# Editing a nanobody against a Deinococcus DinB-like protein

The target is a DinB-like domain-containing protein from Deinococcus.

Target sequence: MNSVTRPQSGDYPPFYARYVNLAPEDDVVGAMLAQAPITRAAILSFAERPDFRYAPDKWSVKGVMGHMADTERVFGFRALWFARADPSPLPGFEQDGWMAASDFEAQPLEALLAGFEAARTSNLHLLRQLAPEAWERRGQASGHDFTVRAYAHLLLGHERAHLQILAERYT

Starting nanobody, numbered sequentially rather than by an antibody scheme: QVQLQESGGGLVQPGGSLRLSCAASGFIDDIVLMRWYRQAPGEEREFVAFIFVGFPWTNYADSVKGRFTISRDNGKNTLYLQMNSLKPEDTAVYFCVAQSPGKSRSWGQGTQVTVSS

Structure prediction before any mutation:
Amino acid sequence: MNSVTRPQSGDYPPFYARYVNLAPEDDVVGAMLAQAPITRAAILSFAERPDFRYAPDKWSVKGVMGHMADTERVFGFRALWFARADPSPLPGFEQDGWMAASDFEAQPLEALLAGFEAARTSNLHLLRQLAPEAWERRGQASGHDFTVRAYAHLLLGHERAHLQILAERYT
Amino acid sequence: QVQLQESGGGLVQPGGSLRLSCAASGFIDDIVLMRWYRQAPGEEREFVAFIFVGFPWTNYADSVKGRFTISRDNGKNTLYLQMNSLKPEDTAVYFCVAQSPGKSRSWGQGTQVTVSS
Repeated sequence: MNSVTRPQSGDYPPFYARYVNLAPEDDVVGAMLAQAPITRAAILSFAERPDFRYAPDKWSVKGVMGHMADTERVFGFRALWFARADPSPLPGFEQDGWMAASDFEAQPLEALLAGFEAARTSNLHLLRQLAPEAWERRGQASGHDFTVRAYAHLLLGHERAHLQILAERYT
Repeated sequence: QVQLQESGGGLVQPGGSLRLSCAASGFIDDIVLMRWYRQAPGEEREFVAFIFVGFPWTNYADSVKGRFTISRDNGKNTLYLQMNSLKPEDTAVYFCVAQSPGKSRSWGQGTQVTVSS
């Protein structure tokens, strides 16, 4: 039985290494639990200026938070789909188009954060219940092959990537 | 309110080192994120490094990665920036910034770093 706990080469397209590398933990579920209070405190530290954009063509703090929540839902759904061994390929999503169609600016930042937290909680319940062989199952999304294990790390890595952008650019 | 005071700037030759300090005082218990920024004359403010308080998550701008190290002294509520292998393009005023949930950002006054022969 293979005991590897991190995604391997071939478990995700090379472009997604930027997110997988931000989630280096072997116990990704434990890391997601430990991350939750850190993310909450970090997001709330941007709450004084929730409409702030560091450049005209960049998302607001609310936009970033809403995108994180949307992506949590999409990546969680892909993990579920692949864990259930459904053979149907899943589409990509166009994040700028989704942003343009969103109502994120009309929501309080705290409500957007709560939406992310609810989606994360649902995803943690899914991941905790998976049999070991389900973690190795594969599927297609956006024309690329992934394992369930890769999506678990992408959930955490994508969250961290956006916290990095907030910490670096949103002064 | 949090008050921040930078120190440790000065004139240094290329290849030299400096250590900047940023002392935090006031309502400091809920600081979650601290950062260094720099600004050269006529330039936009540039991100240098961040550290999350209570969690060892740090990152750096590509231009300083491998040369600069951000750290904190938990006992003194002091943020540091160790700057090694300094280059003329590192010349700038360096600012520290602190963030807390539900509060305005606090900025220091800045400390000048000049890298010149």

All structures and binding outcomes here are computed predictions, and none has been tested by experiment.

## 1. Q99Y

Problem: What happens when Q99Y puts an aromatic ring in place of an amide in the binder's CDR3?

Solution: Predicted binding is weaker, so the starting design remains the running best. Gln99 hydrogen-bonds to the side chain and backbone of the target's Ser45 and rests against Phe46. Tyr99 only touches Ser45, and the binder's Ser104 also loses its hydrogen bonds to target Glu48. A bulky ring probably cannot place a polar group where this helix needs it.

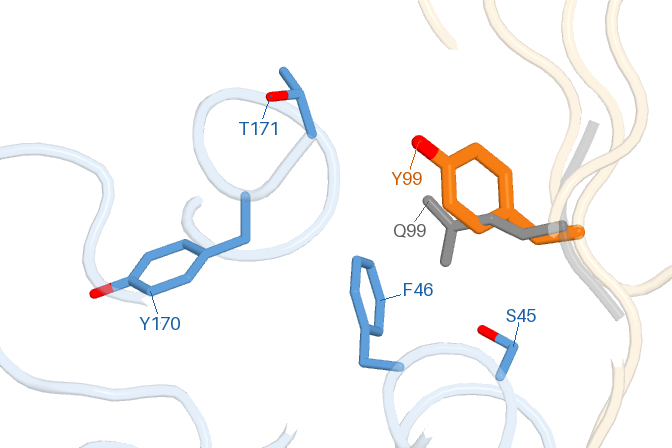
Q99Y near target Ser45 and Phe46, with the old side chain gray, the new one orange and target residues blue. Only one of the repeated predictions is pictured each time, with dashes for its possible hydrogen bonds; the text goes by what most predictions agree on, which may be fewer bonds.

## 2. R35H + F55L + R105H

Problem: How does the binder fare with R35H + F55L + R105H, one edit in each CDR?

Solution: Predicted binding hardly changes, and the edits are dropped. His35 preserves the hydrogen bond to the target's Ala167 backbone and adds one to Thr171, while Leu55 meets target Ile38 as phenylalanine does. His105 removes a positive charge near the target's Arg49, but gives up packing on Phe46 and backbone hydrogen bonds to Tyr170 and Thr171. Gains and losses may cancel.

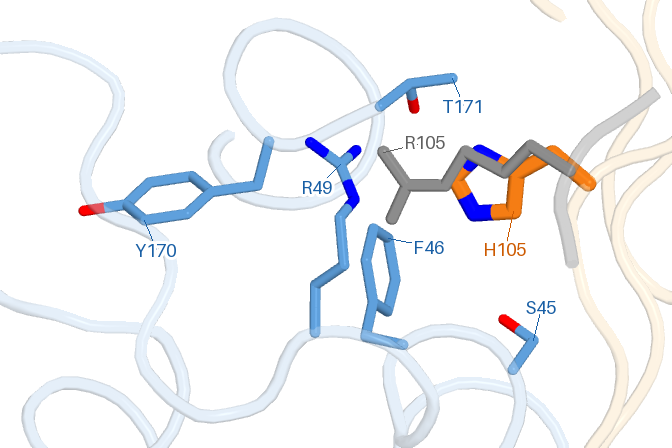
R105H beside target Phe46, Arg49, Tyr170 and Thr171.

## 3. G102Y

Problem: Glycine has no side chain, so what does G102Y do by adding a large one to CDR3?

Solution: The edit is predicted to improve binding greatly, and this variant becomes the running best. Gly102 offers just a backbone hydrogen bond to the target's Leu44. Tyr102 retains it, lays its ring against target Leu44, Ala47 and Glu110, and hydrogen-bonds to Glu110. Since this is the only edit, it earns the credit. Tyrosine appears to suit a patch with both nonpolar surface to cover and a carboxylate to accept its hydroxyl.

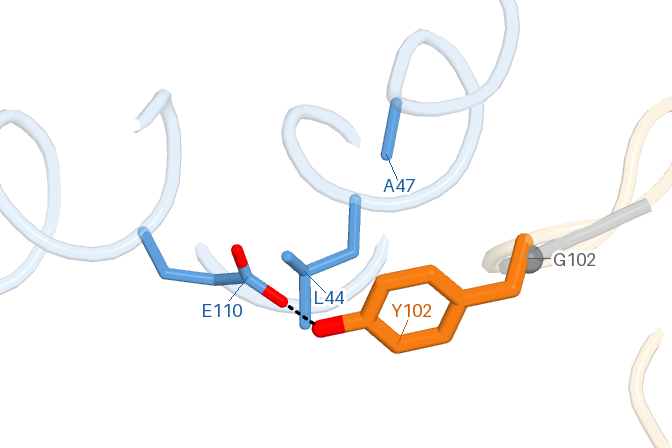
G102Y with target Leu44, Ala47 and Glu110.

## 4. F50L + Y102L + S104T

Problem: What follows from F50L + Y102L + S104T, which turns rings in CDR2 and CDR3 into leucines and adds a methyl group at binder position 104?

Solution: By the model, this variant is much less likely to bind, and it is discarded. Leu102 holds on to the target's Leu44 but no longer reaches Ala47 or Glu110. Leu50 loses target Gln164, and Thr104 packs against target Glu48 without serine's hydrogen bonds. Losing the tyrosine is a plausible cause, though all three edits give something up.

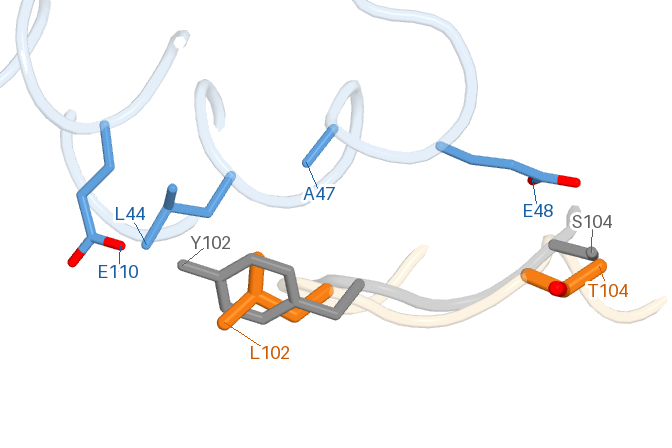
Y102L and S104T near target Leu44, Ala47, Glu48 and Glu110.

## 5. W57Y + Q99M + P101L

Problem: Where does W57Y + Q99M + P101L lead, with a smaller ring in CDR2 and two flexible nonpolar side chains in CDR3?

Solution: The edits are predicted to impair binding severely, so the running best stands. In that design, Trp57 lies against the target's Arg160, Leu163 and Gln164, Gln99 hydrogen-bonds to target Ser45, and Pro101 touches target Ala41 and Leu44. The variant has no reliable docked position, so its contacts cannot explain the result. Chemically, methionine lacks glutamine's amide, and leucine lacks proline's restraint on the loop.

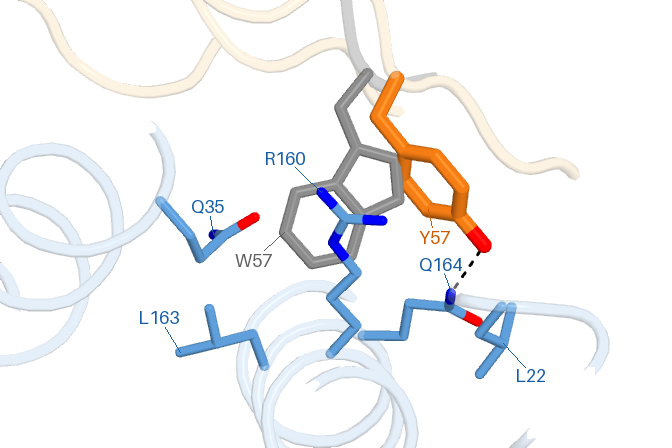
W57Y near target Arg160, Leu163 and Gln164.

## 6. D30E + Q99N

Problem: What comes of D30E + Q99N, which lengthens a CDR1 acid and shortens a CDR3 amide by one carbon each?

Solution: Predicted binding is stronger, and both edits enter the running best. Asn99 keeps both hydrogen bonds to the target's Ser45, although it leaves Phe46. Elsewhere, binder Tyr37 gains a hydrogen bond to the target's Ala167 backbone, and binder Phe52 and Trp107 pick up packing. The shorter amide may let the surfaces settle together. Binder residue 30 has no lasting target contact in either form, but its share cannot be separated out.

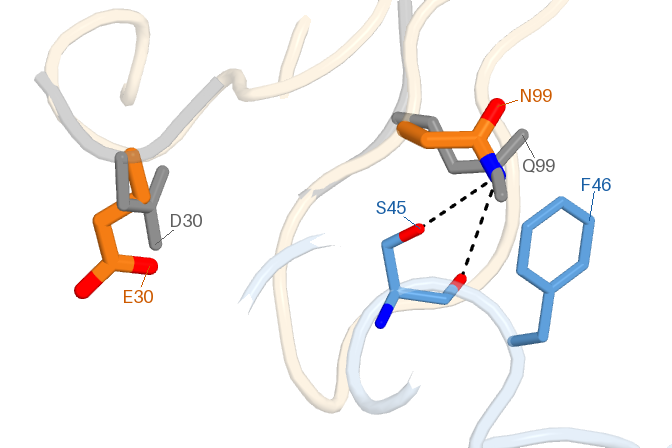
Q99N and D30E, shown with target Ser45 and Phe46.

## 7. R35M + W57N + N59R

Problem: How does the complex respond to R35M + W57N + N59R, which removes a CDR1 charge, adds one to CDR2 and replaces a CDR2 ring with an amide?

Solution: The set is predicted to destabilize the complex sharply and is not kept. Met35 loses arginine's hydrogen bonds to the backbone of target Ala167 and Tyr170. Asn57 hydrogen-bonds to target Gln164 but leaves Arg160 and Leu163 uncovered. Arg59 forms a salt bridge with target Glu168 and a hydrogen bond to Gln164. These new polar contacts seem too little to repay the lost packing and backbone bonds.

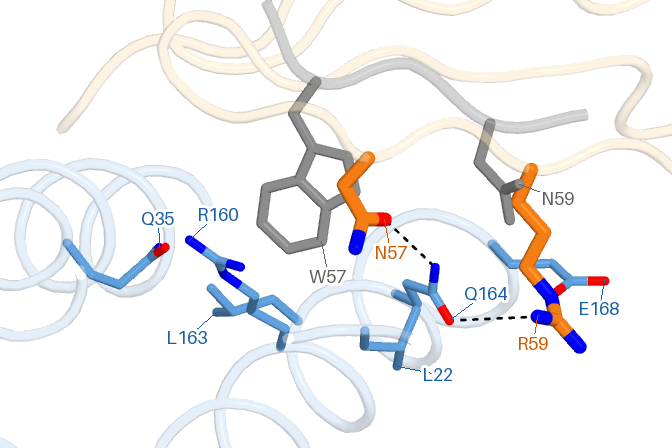
W57N and N59R near target Arg160, Leu163, Gln164 and Glu168.

## 8. M34L + S100A + S104R

Problem: What is the effect of M34L + S100A + S104R, a conservative CDR1 swap alongside the replacement of two CDR3 serines?

Solution: The model finds this variant about as likely to bind as the running best, which stays in place. Binder residue 34 makes no steady target contact either way, and Ala100, like serine, only grazes target Leu44 and Ser45. Arg104 leans more fully on target Glu48, but no salt bridge appears despite their opposite charges.

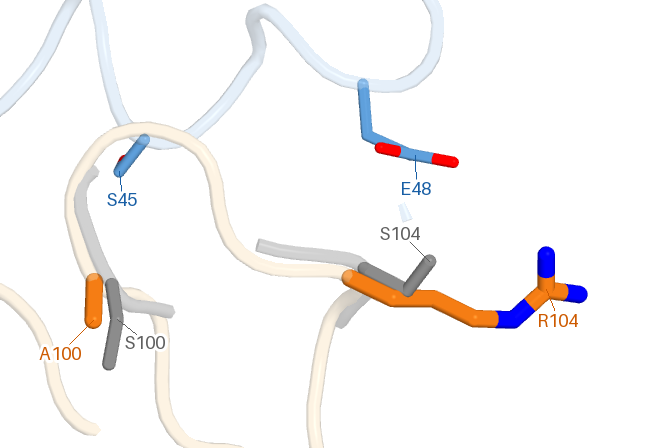
S100A and S104R beside target Ser45 and Glu48.

## 9. W57F

Problem: What does W57F do on its own, trading a double ring in CDR2 for a single one?

Solution: Predicted binding is essentially unchanged, and tryptophan stays. Phe57 keeps the target's Arg160 but loses Leu163 and Gln164. Its binder neighbors may compensate, since Phe55 now meets target Arg160 and Asn59 meets target Gln164. In this setting the full tryptophan ring system appears dispensable.

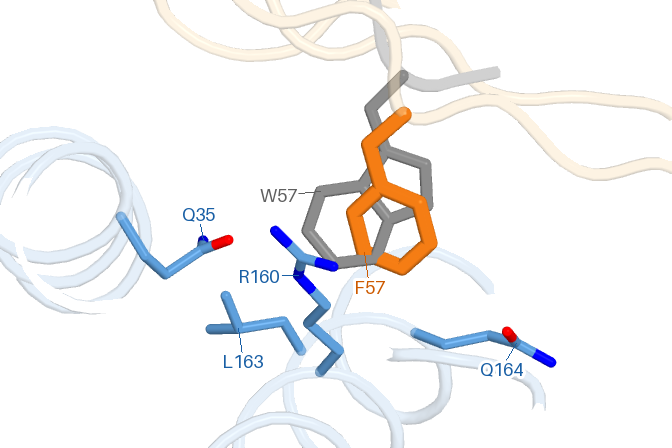
W57F with target Arg160, Leu163 and Gln164.

## 10. F55S + S100A + S104R

Problem: How do two familiar CDR3 edits fare beside a much smaller CDR2 side chain, in F55S + S100A + S104R?

Solution: The combination is predicted to stabilize the complex, and all three edits join the running best. Arg104 now forms a salt bridge with the target's Glu48, while Ala100 remains peripheral. Ser55 only brushes target Ile38, where phenylalanine packs, and binder Phe52 gains target Ala167. The comparison with variant 8 hints that F55S matters, perhaps by letting the binder shift, but that variant also carries M34L and this edit is never tested alone.

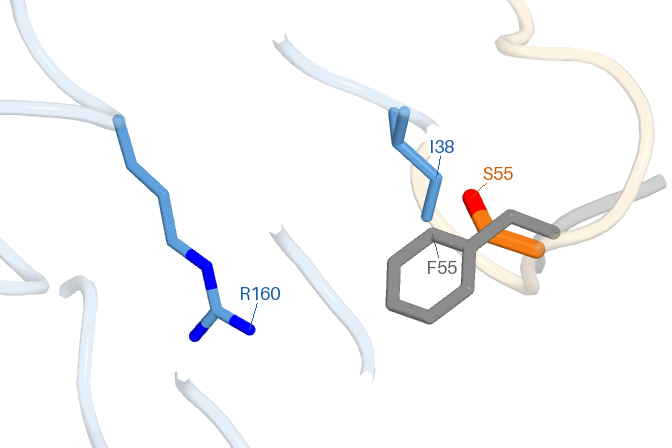
F55S near target Ile38 and Arg160.

## 11. I28T

Problem: What changes when I28T makes a branched CDR1 side chain polar?

Solution: Predicted binding stays level, and the edit is left out. Neither Ile28 nor Thr28 makes lasting contact with the target, which probably explains the indifference. Binder Phe52 slips off target Ile38 at no evident cost.

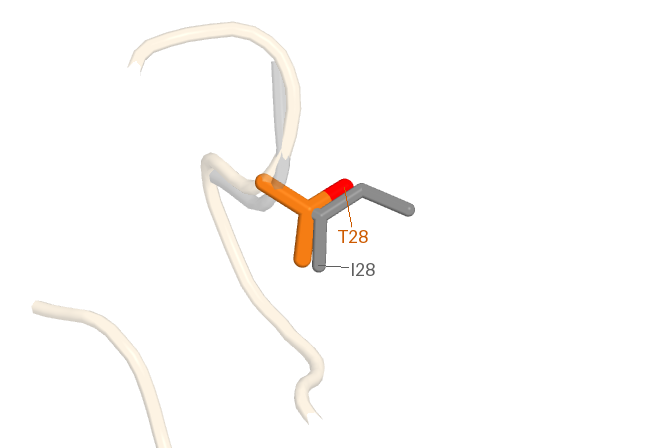
I28T, with no target residue close enough to be drawn.

## 12. V32I + N59G + R104S

Problem: What results from V32I + N59G + R104S, which enlarges a CDR1 side chain and trims one each in CDR2 and CDR3?

Solution: There is no appreciable change in predicted binding, so the running best holds. Val32 touches only the target's Ala41, whereas Ile32 also reaches Ile38 and Ala42. Gly59 gives up the hydrogen bond to target Glu168, and Ser104 the salt bridge to target Glu48. The extra nonpolar packing may offset these losses, or none of these contacts may matter much.

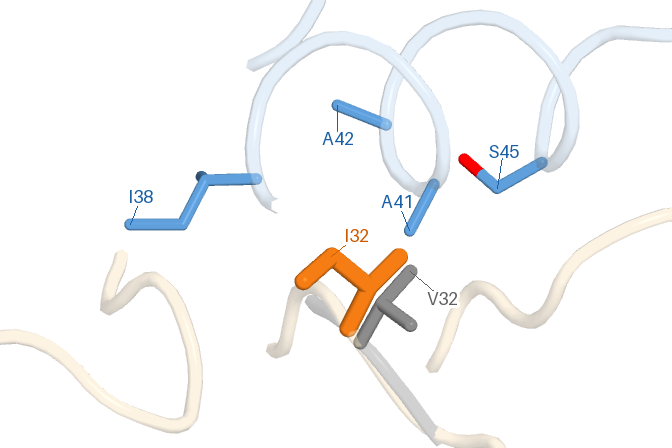
V32I against target Ile38, Ala41 and Ala42.

## 13. D29S + P56G + R105M

Problem: What happens with D29S + P56G + R105M, which removes charges from CDR1 and CDR3 and a proline from CDR2?

Solution: By the model, this variant is more likely to bind, and it takes over as the running best. Arg105 packs against the target's Phe46 and Thr171 but sits near the like charge of Arg49. Met105 preserves that packing without the repulsion, at the price of a backbone hydrogen bond to Thr171. This is a plausible source of the gain. Binder residues 29 and 56 have no steady target contact, yet could act indirectly, as neighboring Trp57 regains target Gln164.

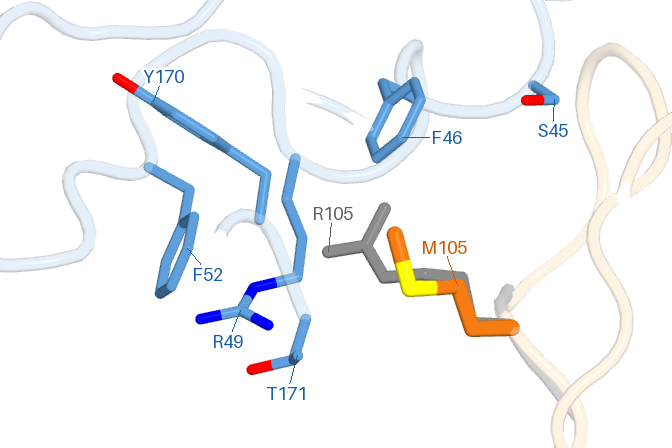
R105M beside target Phe46, Arg49 and Thr171.

## 14. S55P + Y102S

Problem: How does S55P + Y102S play out, stiffening CDR2 while shrinking a CDR3 side chain?

Solution: The pair is predicted to impair binding and is set aside. Pro55 packs more closely against the target's Ile38 than serine does. Ser102, however, loses all of tyrosine's contacts with target Leu44, Ala47 and Glu110, including the backbone hydrogen bond. Given variant 3, that loss is the likelier cause.

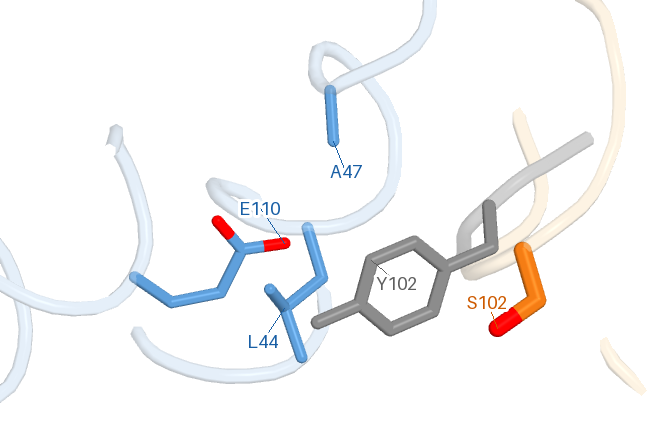
Y102S with target Leu44, Ala47 and Glu110.

## 15. W57Y + Y102F + M105S

Problem: What comes of W57Y + Y102F + M105S, two aromatic swaps across CDR2 and CDR3 and a shorter CDR3 side chain?

Solution: Predicted binding is weaker, and none of the edits is kept. Phe102 retains the ring packing and backbone bond but has no hydroxyl for the target's Glu110. Tyr57 only skims target Leu22 and Gln164, and Ser105 leaves target Phe46. Binder Asn99 also loses part of its hold on target Ser45. With so many contacts thinning together, the hydroxyl's own value remains uncertain.

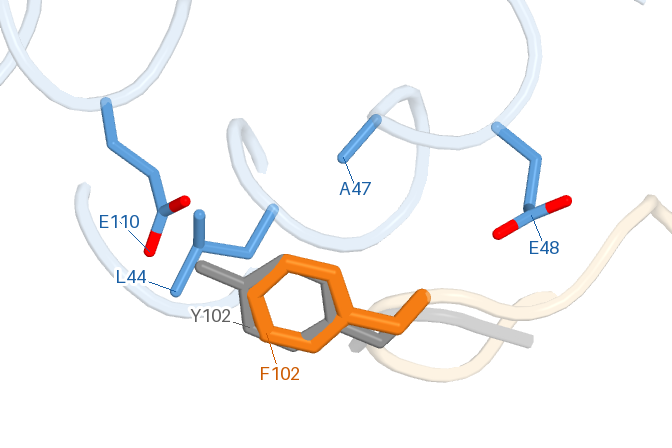
Y102F near target Leu44, Ala47 and Glu110.

## 16. S55D + R104P + M105Q

Problem: Where does S55D + R104P + M105Q leave the binder, with an acid in CDR2 and a proline and an amide in CDR3?

Solution: Predicted binding is much the same, and the running best is unchanged. Asp55 rests against the target's Ile38, Pro104 scarcely reaches target Glu48, and Gln105 keeps target Thr171 but not Phe46. Binder Asn99 again loosens its hold on target Ser45. The contacts do not explain why these losses cost so little, but the three edited positions seem fairly tolerant.

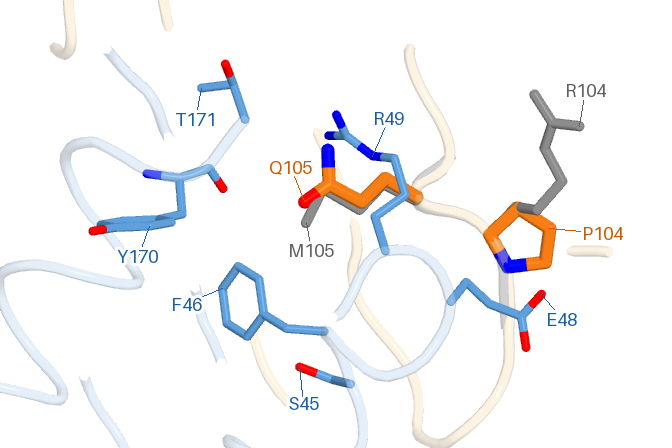
M105Q and R104P near target Phe46, Glu48, Arg49 and Thr171.

## 17. R35S + W57I + N99W

Problem: What does R35S + W57I + N99W do, taking bulk from CDR1 and CDR2 and adding it to CDR3?

Solution: Predicted binding is far weaker, and the variant is rejected. The binder docks differently. Ser35 grazes the target's Ile38, without arginine's bonds to Ala167 and Tyr170. Ile57 moves from target Arg160 and Gln164 to Ser45 and Phe46, while Trp99 travels the opposite way. Changing three contact points at once probably removes what holds the original orientation.

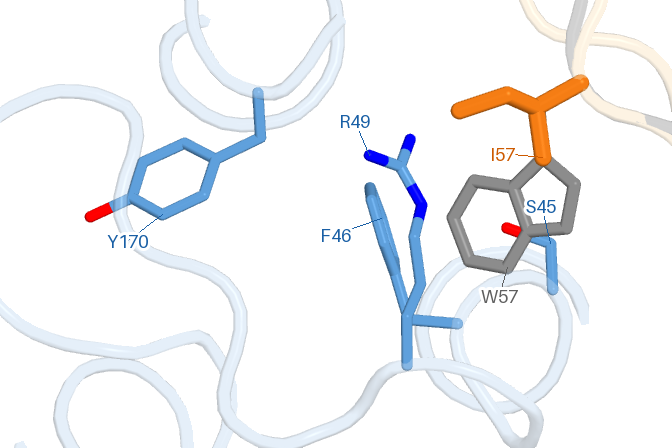
W57I near target Ser45 and Phe46, with the old binder laid onto the new pose.

## What this target wants from a binder

The best design overall is variant 13, with far stronger predicted binding than the start. It carries D29S + D30E + F55S + P56G + Q99N + S100A + G102Y + S104R + R105M.

Final sequence: QVQLQESGGGLVQPGGSLRLSCAASGFISEIVLMRWYRQAPGEEREFVAFIFVGSGWTNYADSVKGRFTISRDNGKNTLYLQMNSLKPEDTAVYFCVANAPYKRMSWGQGTQVTVSS

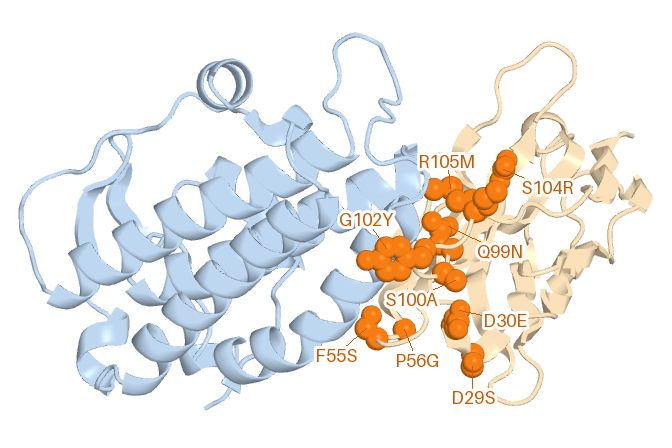
The final complex, with the target pale blue, the binder pale orange and side chains that differ from the start as orange spheres.

Most clearly, the predictions favor tyrosine at binder position 102, covering target Leu44 and Ala47 and hydrogen-bonding to Glu110. At 99 they favor a compact amide facing target Ser45. At 105 they lean toward an uncharged side chain long enough to reach target Phe46 and Thr171, beside the positive Arg49.

Along the target's helix from Arg160 to Glu168, the favored designs keep tryptophan or phenylalanine at binder position 57, and Arg35 bonding to the target backbone, where histidine also seems tolerated. Binder Tyr37, Phe47, Phe50 and Phe52 complete this face, although none is tested alone. Positions 28, 55 and 104 appear more forgiving.

The predictions argue against bulky rings at binder position 99, against shrinking Tyr102, and against stripping Arg35 and the ring at 57 together. Apart from the ring at 99, these cautions rest on combined edits, so the cost of each edit alone is an inference.